# A nanobody against a Flavobacteriaceae AIG2-like protein

The starting design was a 124-residue nanobody that used all three CDR loops to contact a gamma-glutamylcyclotransferase AIG2-like domain-containing protein from Flavobacteriaceae. All structures and binding effects here were computed, not measured.

Target sequence: MHVFVYGTLMNDFKNSIAEFLRNNSTFIGKGITNGEIYDLGSFPGAVFDENSFNTIYGEVYKITSNIEAVISALDTYEGINDPTFNYYEKKEAFIQVHTTQIKASVYHFKKCPNGFKRIESGDYSKYLDSF

Starting design: EVQLVESGGGLVQPGGSLRLSCAASGFKFRRYAMSWVRQAPGKGLEWIGRIFPRGTTQYNPSLESLVTISRDNSKNTLYLQMNSLRAEDTATYYCARHHYRAPGPSDLEALDVWGQGTTVTVSS

The two are predicted to dock like this:
Amino acid sequence: MHVFVYGTLMNDFKNSIAEFLRNNSTFIGKGITNGEIYDLGSFPGAVFDENSFNTIYGEVYKITSNIEAVISALDTYEGINDPTFNYYEKKEAFIQVHTTQIKASVYHFKKCPNGFKRIESGDYSKYLDSF
Amino acid sequence: EVQLVESGGGLVQPGGSLRLSCAASGFKFRRYAMSWVRQAPGKGLEWIGRIFPRGTTQYNPSLESLVTISRDNSKNTLYLQMNSLRAEDTATYYCARHHYRAPGPSDLEALDVWGQGTTVTVSS
């Protein structure tokens, strides 16, 4: 079970859910995929699109223990099935890690991105550090 | 240890201006949305506004004309500028940090770290 994270669940964010993921996973590597990422204020939203010329940067983890509990914690954190925090849907995408493609679960931004600032670099942590 | 320390409170005359500061330590300040909240004597908490890492702001509509929130990420400091102060602005003013899920339906429920507050008294 592979997951790709591109926002506040990445390693360099202090986040108890991200720590739970890491403590139960093998870090496969930094990855890239096609799409756009947007600044939603306190967190990002990525539109995964294999036909995009733009890039999303993130991290790929293979969940190796407590698999159902980890998945449940991630889904809760990302608001899956939450009527009051309803920005994402769960999808699969191919993530390039070095010379390998890995099929991973992703949290796709399902709202209209108009009006949000696009993060041109595709790299959320570098974007935040620029301010 | 994660800390927020407000300063700049005191006595000010009606019509006056005041700038409050909030010194942050123990976390990556530049990565968090931050809020100001106030509590008048005997009243509930009133959310004033927030500022995102990028510097954009959202305000309580009833206070938008009276306040300006800013941040200096190089100094780990949050600011609240208040102008044209009235007796009803007498309150304890708190800075608070949003957890990463900040833009939920309740502005106050997203706040995970609070300062001790600084008291502003508007009186002639």
């Amino acid at each position: 079970m592979h997951v790709f994270v591109y926002g506040t669940l990445m390693n360099d964010f202090k986040n108890s859910i991200a720590e739970f993921l890491r403590n139960n996973s093998t870090f496969i590597g930094k990855g890239i995929t096609n799409g756009e990422i947007y600044d939603l204020g306190s967190f990002p939203g990525a539109v995964f699109d294999e036909n995009s010329f733009n890039t999303i940067y993130g991290e790929v983890y293979k969940i190796t223990s407590n698999i159902e509990a980890v998945i449940s914690a991630l889904d809760t954190y990302e608001g899956i099935n939450d009527p009051t925090f309803n920005y994402y849907e769960k999808k699969e995408a191919f993530i390039q890690v070095h010379t390998t493609q890995i099929k991973a679960s992703v949290y796709h931004f399902k709202k209209c991105p108009n009006g949000f600032k696009r993060i041109e670099s595709g790299d959320y942590s570098k974007y935040l550090d620029s301010f | 240890e994660v800390q927020l320390v407000e300063s700049g409170g005191g006595l000010v005359q009606p019509g006056g201006s005041l700038r409050l500061s909030c010194a942050a330590s123990g976390f990556k300040f530049r990565r968090y949305a931050m809020s100001w909240v106030r509590q008048a004597p005997g009243k509930g908490l009133e959310w004033i506004g927030r500022i995102f890492p990028r510097g954009t702001t959202q305000y309580n509509p009833s206070l938008e004309s009276l306040v300006t929130i800013s941040r200096d990420n190089s100094k780990n400091t949050l600011y609240l500028q208040m102008n044209s102060l009235r007796a009803e602005d007498t309150a304890t003013y708190y800075c608070a940090r949003h957890h990463y899920r900040a833009p939920g339906p309740s502005d106050l429920e997203a706040l995970d770290v609070w300062g001790q507050g600084t008291t502003v008294t508007v009186s002639s």

Numbering runs sequentially along each chain, without an antibody scheme. Residues belong to the binder unless marked as the target's.

In CDR1, R30 hydrogen-bonded to the backbone of target D129 and F131. R31 formed salt bridges with target D12 and D129, bonded to the former's backbone, and lay against target F13 and L128. In CDR2, F52 rested on target G41 and P53 on target L128, while R54 paired with target D39 and touched target K117 and F131. Framework N73 bonded to the backbone of target F131. In CDR3, Y100 contacted target T8 and F13, R101 engaged target Y77, E78 and F85, and P103 met target F43.

## K28->D/Y100->F

This candidate was predicted to bind worse than the starting design. K28 in CDR1 had grazed target D12, and Y100 had packed against target T8 and F13. No reliable pose emerged. Repulsion between the aspartates or loss of the tyrosine hydroxyl could have been responsible.

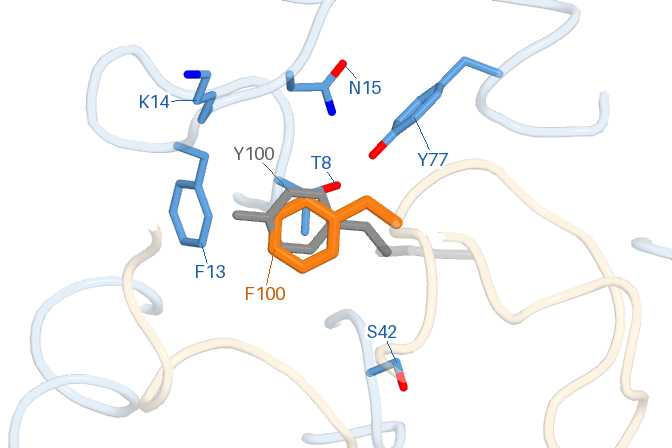
Y100->F laid onto the earlier pose near target T8 and F13, with the old side chain gray, the new one orange and target residues blue. Each close-up shows one of several predicted models, with close polar atoms joined by dashes; the discussion ignores those that don't recur across predictions.

## A33->L/P103->F

These mutations were predicted to be strongly deleterious relative to the start. A33 in CDR1 had brushed target S42, and P103 had rested on target F43. The candidate could not be placed with confidence. Leucine may have crowded the target loop, or removing proline may have altered CDR3.

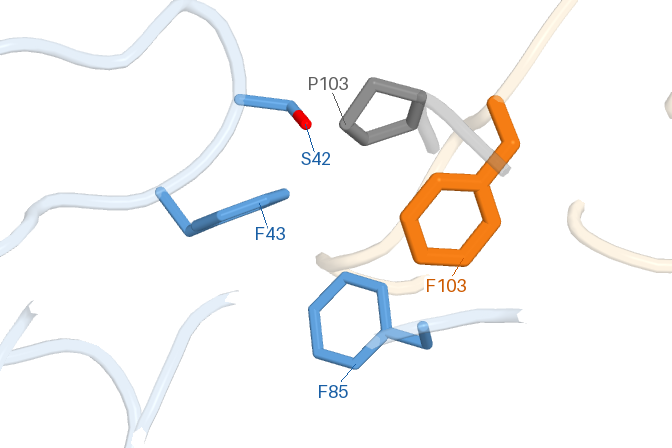
P103->F beside target S42, F43 and F85.

## P53->T/Y100->L

Binding was predicted to be far worse than for the start. The pair replaced the rings lying against target L128 and against target T8 and F13, and left the pose uncertain. Branched side chains may have fitted these surfaces poorly.

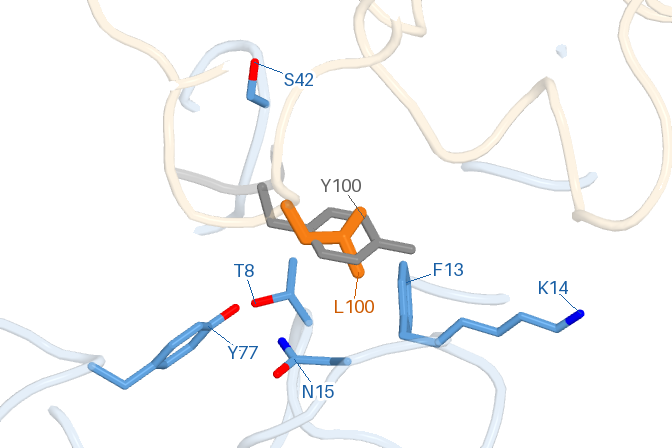
Y100->L near target T8, F13 and N15.

## P53->Y/A102->F

This pair was also predicted to bind far worse than the start. P53 had sat against target L128, while A102 in CDR3 had only skimmed target S42. Two large aromatics may have exceeded the available space, although there was no dependable pose to show a clash.

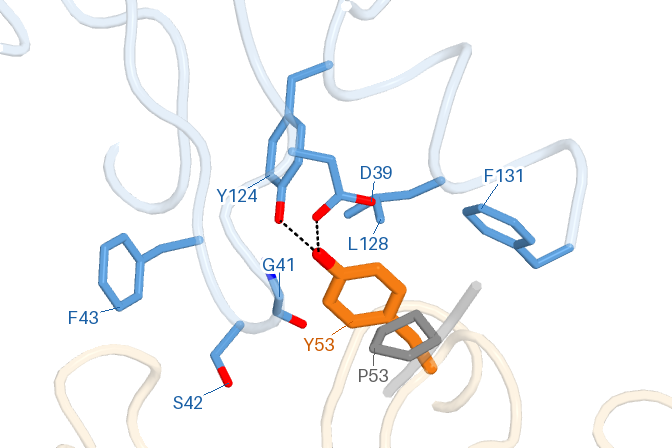
P53->Y among target G41, Y124, L128 and F131.

## R30->D/R31->K

Against the start, the predicted effect was strongly deleterious. Both arginines had donated hydrogen bonds around target D12 and D129, and no convincing pose remained without them. Aspartate probably suited this acidic patch poorly, while lysine kept the charge but lacked arginine's flat packing face.

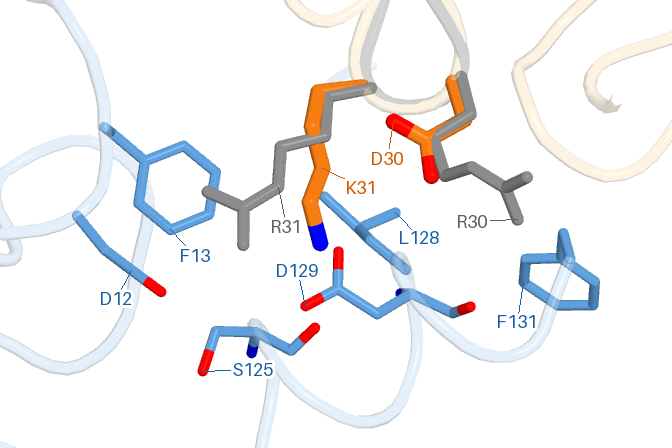
R30->D/R31->K laid onto the earlier pose near target D12, F13, D129 and F131.

## Y100->S/R101->L

The candidate was predicted to bind much worse than the start. Serine removed the ring that had met target T8 and F13. Leucine could reproduce neither R101's salt bridge with target E78 nor its hydrogen bond to the backbone of target Y77. Either loss might explain the unresolved pose.

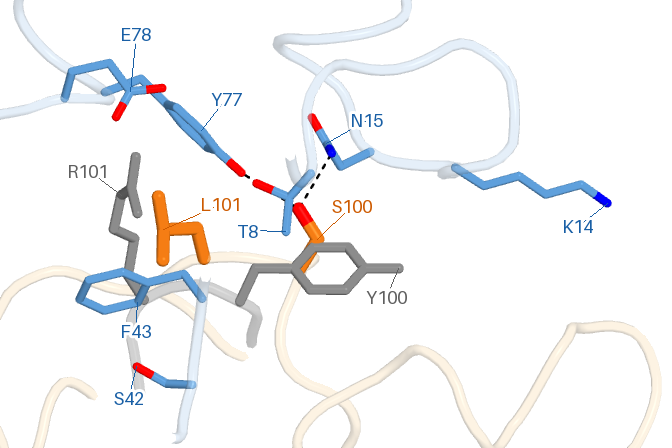
Y100->S/R101->L with target T8, Y77 and E78.

## Y100->L/P103->E

Together these were predicted to be highly deleterious compared with the start. Y100 and P103 had each packed against a target phenylalanine, F13 and F43 respectively. The new contacts could not be assigned, but losing an aromatic ring and placing a charge by a nonpolar surface were both plausible costs.

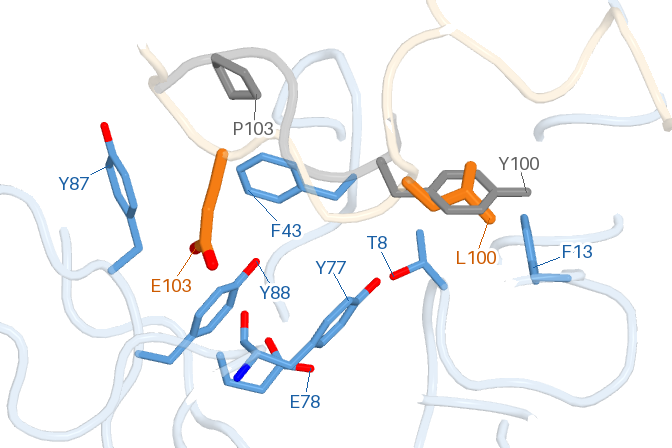
Y100->L/P103->E near target T8, F13, F43 and Y87.

## P103->D/P105->Y

This candidate was predicted to bind worse, leaving the start as the running best. P103 had contacted target F43, whereas P105 had no lasting target contact. The resulting pose was unreliable. Aspartate may have been a poor partner for the ring, or losing both prolines may have loosened CDR3.

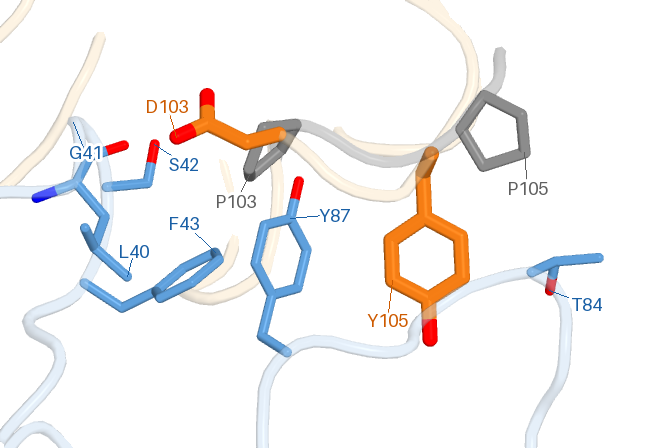
P103->D/P105->Y near target F43, T84 and Y87.

## H98->E/S106->G

The pair was predicted to bind better than the start and became the running best. Neither CDR3 position had touched the target consistently. Afterward, E98 just reached target S42 and G106 still had no steady partner. Elsewhere, K28 gained a salt bridge with target D12 and P103 lost its packing against target F43. The loops may have settled differently, but the mutated residues' own contacts did not explain the gain.

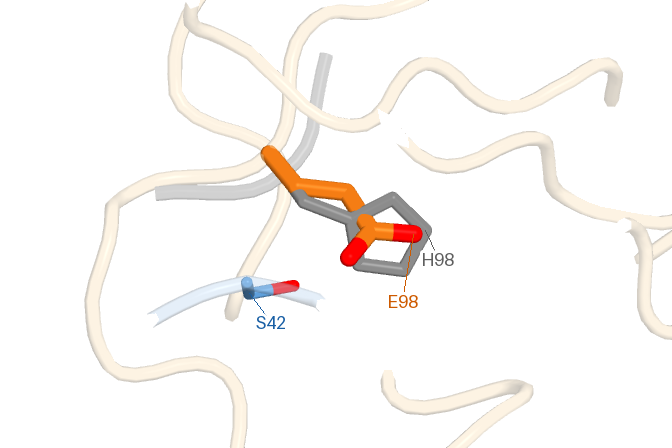
H98->E beside target S42.

## A33->H/F52->T

Compared with the new running best, this candidate was predicted to bind far worse. A33 and F52 had faced target S42 and G41, and their replacement left no trustworthy pose. Glycine exposes backbone that a flat ring can cover, so threonine may have been too small; histidine may also have been too bulky.

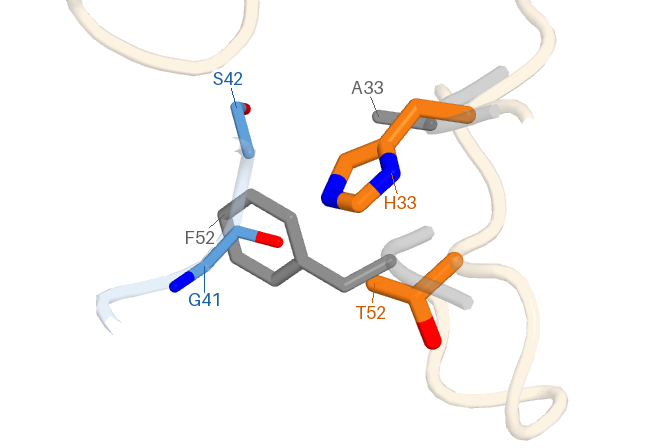
A33->H/F52->T facing target G41 and S42.

## P103->Y/G104->R

These mutations were predicted to be beneficial and joined H98->E/S106->G in the running best. P103 had by then only grazed target F85. Y103 packed against target F43, F85 and Y87 and hydrogen-bonded to target T84, while position 104 had no persistent contact before or after. Tyrosine plausibly suited this aromatic cluster with its polar edge, though its effect was not separated from that of R104.

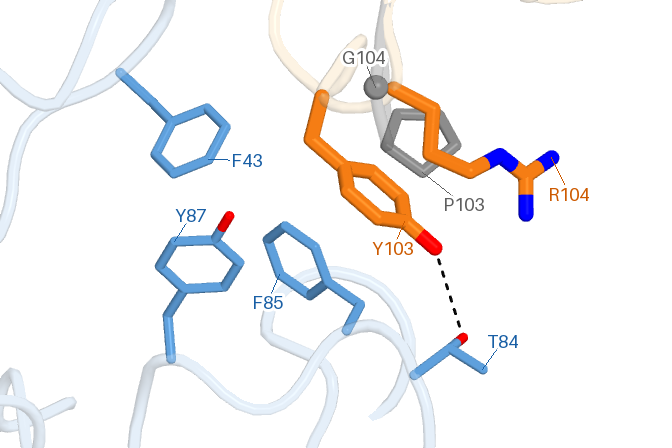
P103->Y/G104->R with target F43, T84, F85 and Y87.

## Y100->S/Y103->I

Predicted binding was far worse than for the running best. S100 kept contact with target T8 but lost target F13. I103 still met the aromatic cluster but lacked the hydrogen bond to target T84.

Elsewhere, R31 and R101 lost their bonds to the target backbone, and R54 left target K117. New contacts from G26 to target K14 and from K28 to target D12 apparently did not compensate. Removing both tyrosines may have shifted the whole interface.

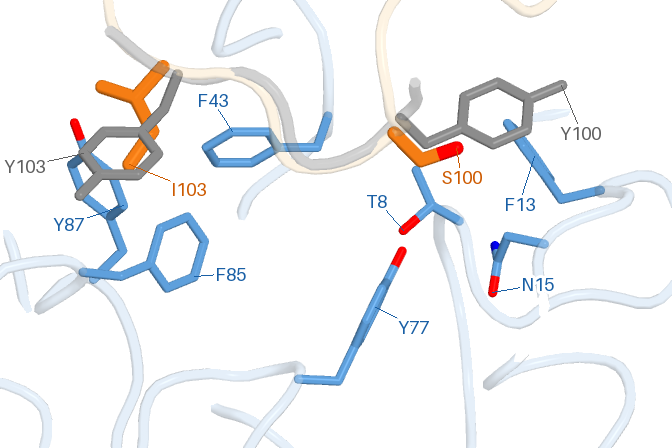
Y100->S/Y103->I near target T8, F13, F43 and F85.

## F52->T/R54->F

This combination was predicted to be strongly deleterious to the running best. It removed the ring over target G41 and the charge paired with target D39, and its placement was uncertain. Phenylalanine might have preserved some of R54's packing, but could not supply the salt bridge.

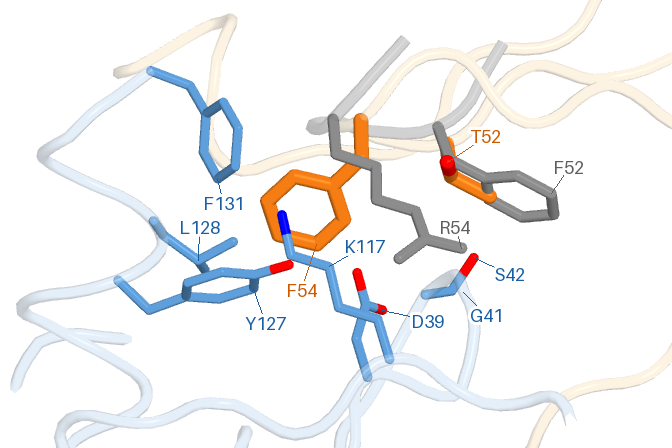
F52->T/R54->F near target D39, G41, K117 and F131.

## R31->V/R50->V

The double valine candidate was predicted to bind much worse than the running best. There, R31 had spanned target D12, F13, L128 and D129, and R50 in CDR2 had hydrogen-bonded to target S42. No clear pose emerged. Valine's side chain cannot hydrogen-bond and was probably too short at one or both sites.

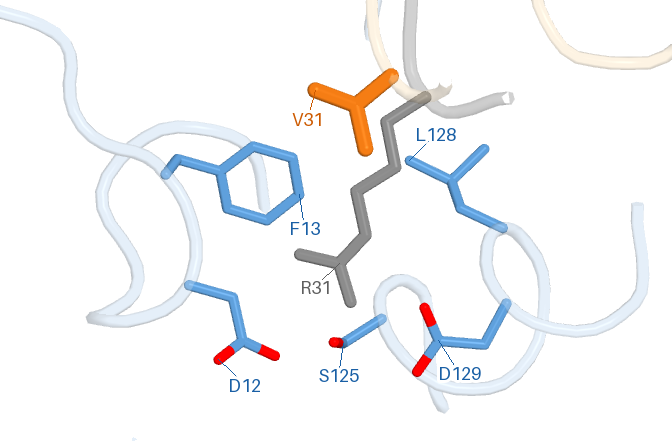
R31->V among target D12, F13, L128 and D129.

## R30->K/R31->Y

This candidate was predicted to bind better than the running best and replaced it. K30 kept the packing and backbone hydrogen bond at target D129 but lost the bond to target F131. Y31 gave up the salt bridges and the backbone bond to target D12, instead packing against target F13, L128 and D129 and hydrogen-bonding to the last. A flat side chain with a hydrogen-bond donor may have mattered more than charge here, although neither mutation was tested alone.

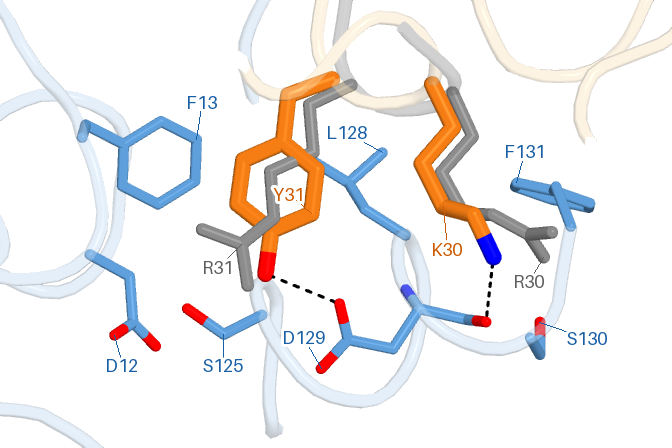
R30->K/R31->Y near target D12, F13, L128, D129 and F131.

## R30->K/R31->Y/H98->E/P103->Y/G104->R/S106->G

The best design overall carried these six mutations. It had a confidently modelled interface and was predicted to bind far better than the start.

Final design: EVQLVESGGGLVQPGGSLRLSCAASGFKFKYYAMSWVRQAPGKGLEWIGRIFPRGTTQYNPSLESLVTISRDNSKNTLYLQMNSLRAEDTATYYCAREHYRAYRPGDLEALDVWGQGTTVTVSS

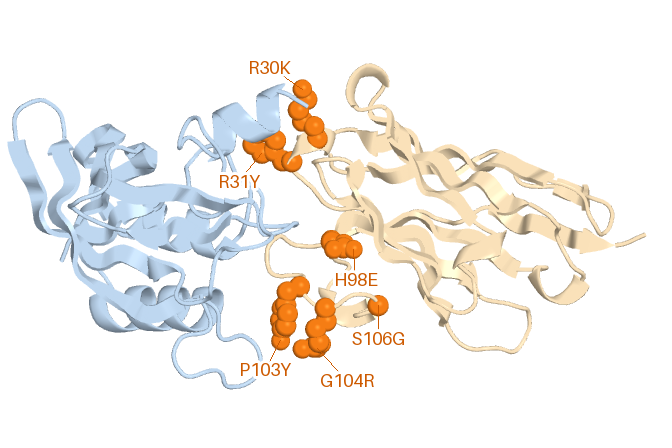
The final complex, with the target pale blue, the binder pale orange and side chains that differ from the start as orange spheres.

## What this target wants from a binder

The predictions favored tyrosines on the target's exposed nonpolar patches: Y31 against target F13 and L128, Y100 against target T8, F13 and N15, and Y103 against target F43 and F85. Y31 and Y103 also hydrogen-bonded to target D129 and T84, respectively. In CDR2, the favored design retained aromatic F52 over target G41 and S42, and compact P53 against target L128.

Basic and polar side chains completed the interface. K28 and R54 paired with target D12 and D39, R50 bonded to target S42, and K30, N73 and R101 bonded to the target backbone.

The predictions disfavored candidates with acids at 28, 30 or 103, added bulk at 33, 53 or 102, a replacement for Y100, or shorter side chains such as valine at 31 and 50, threonine at 52 and leucine at 101. Because every candidate changed two residues, these warnings apply most firmly to the pairs tested.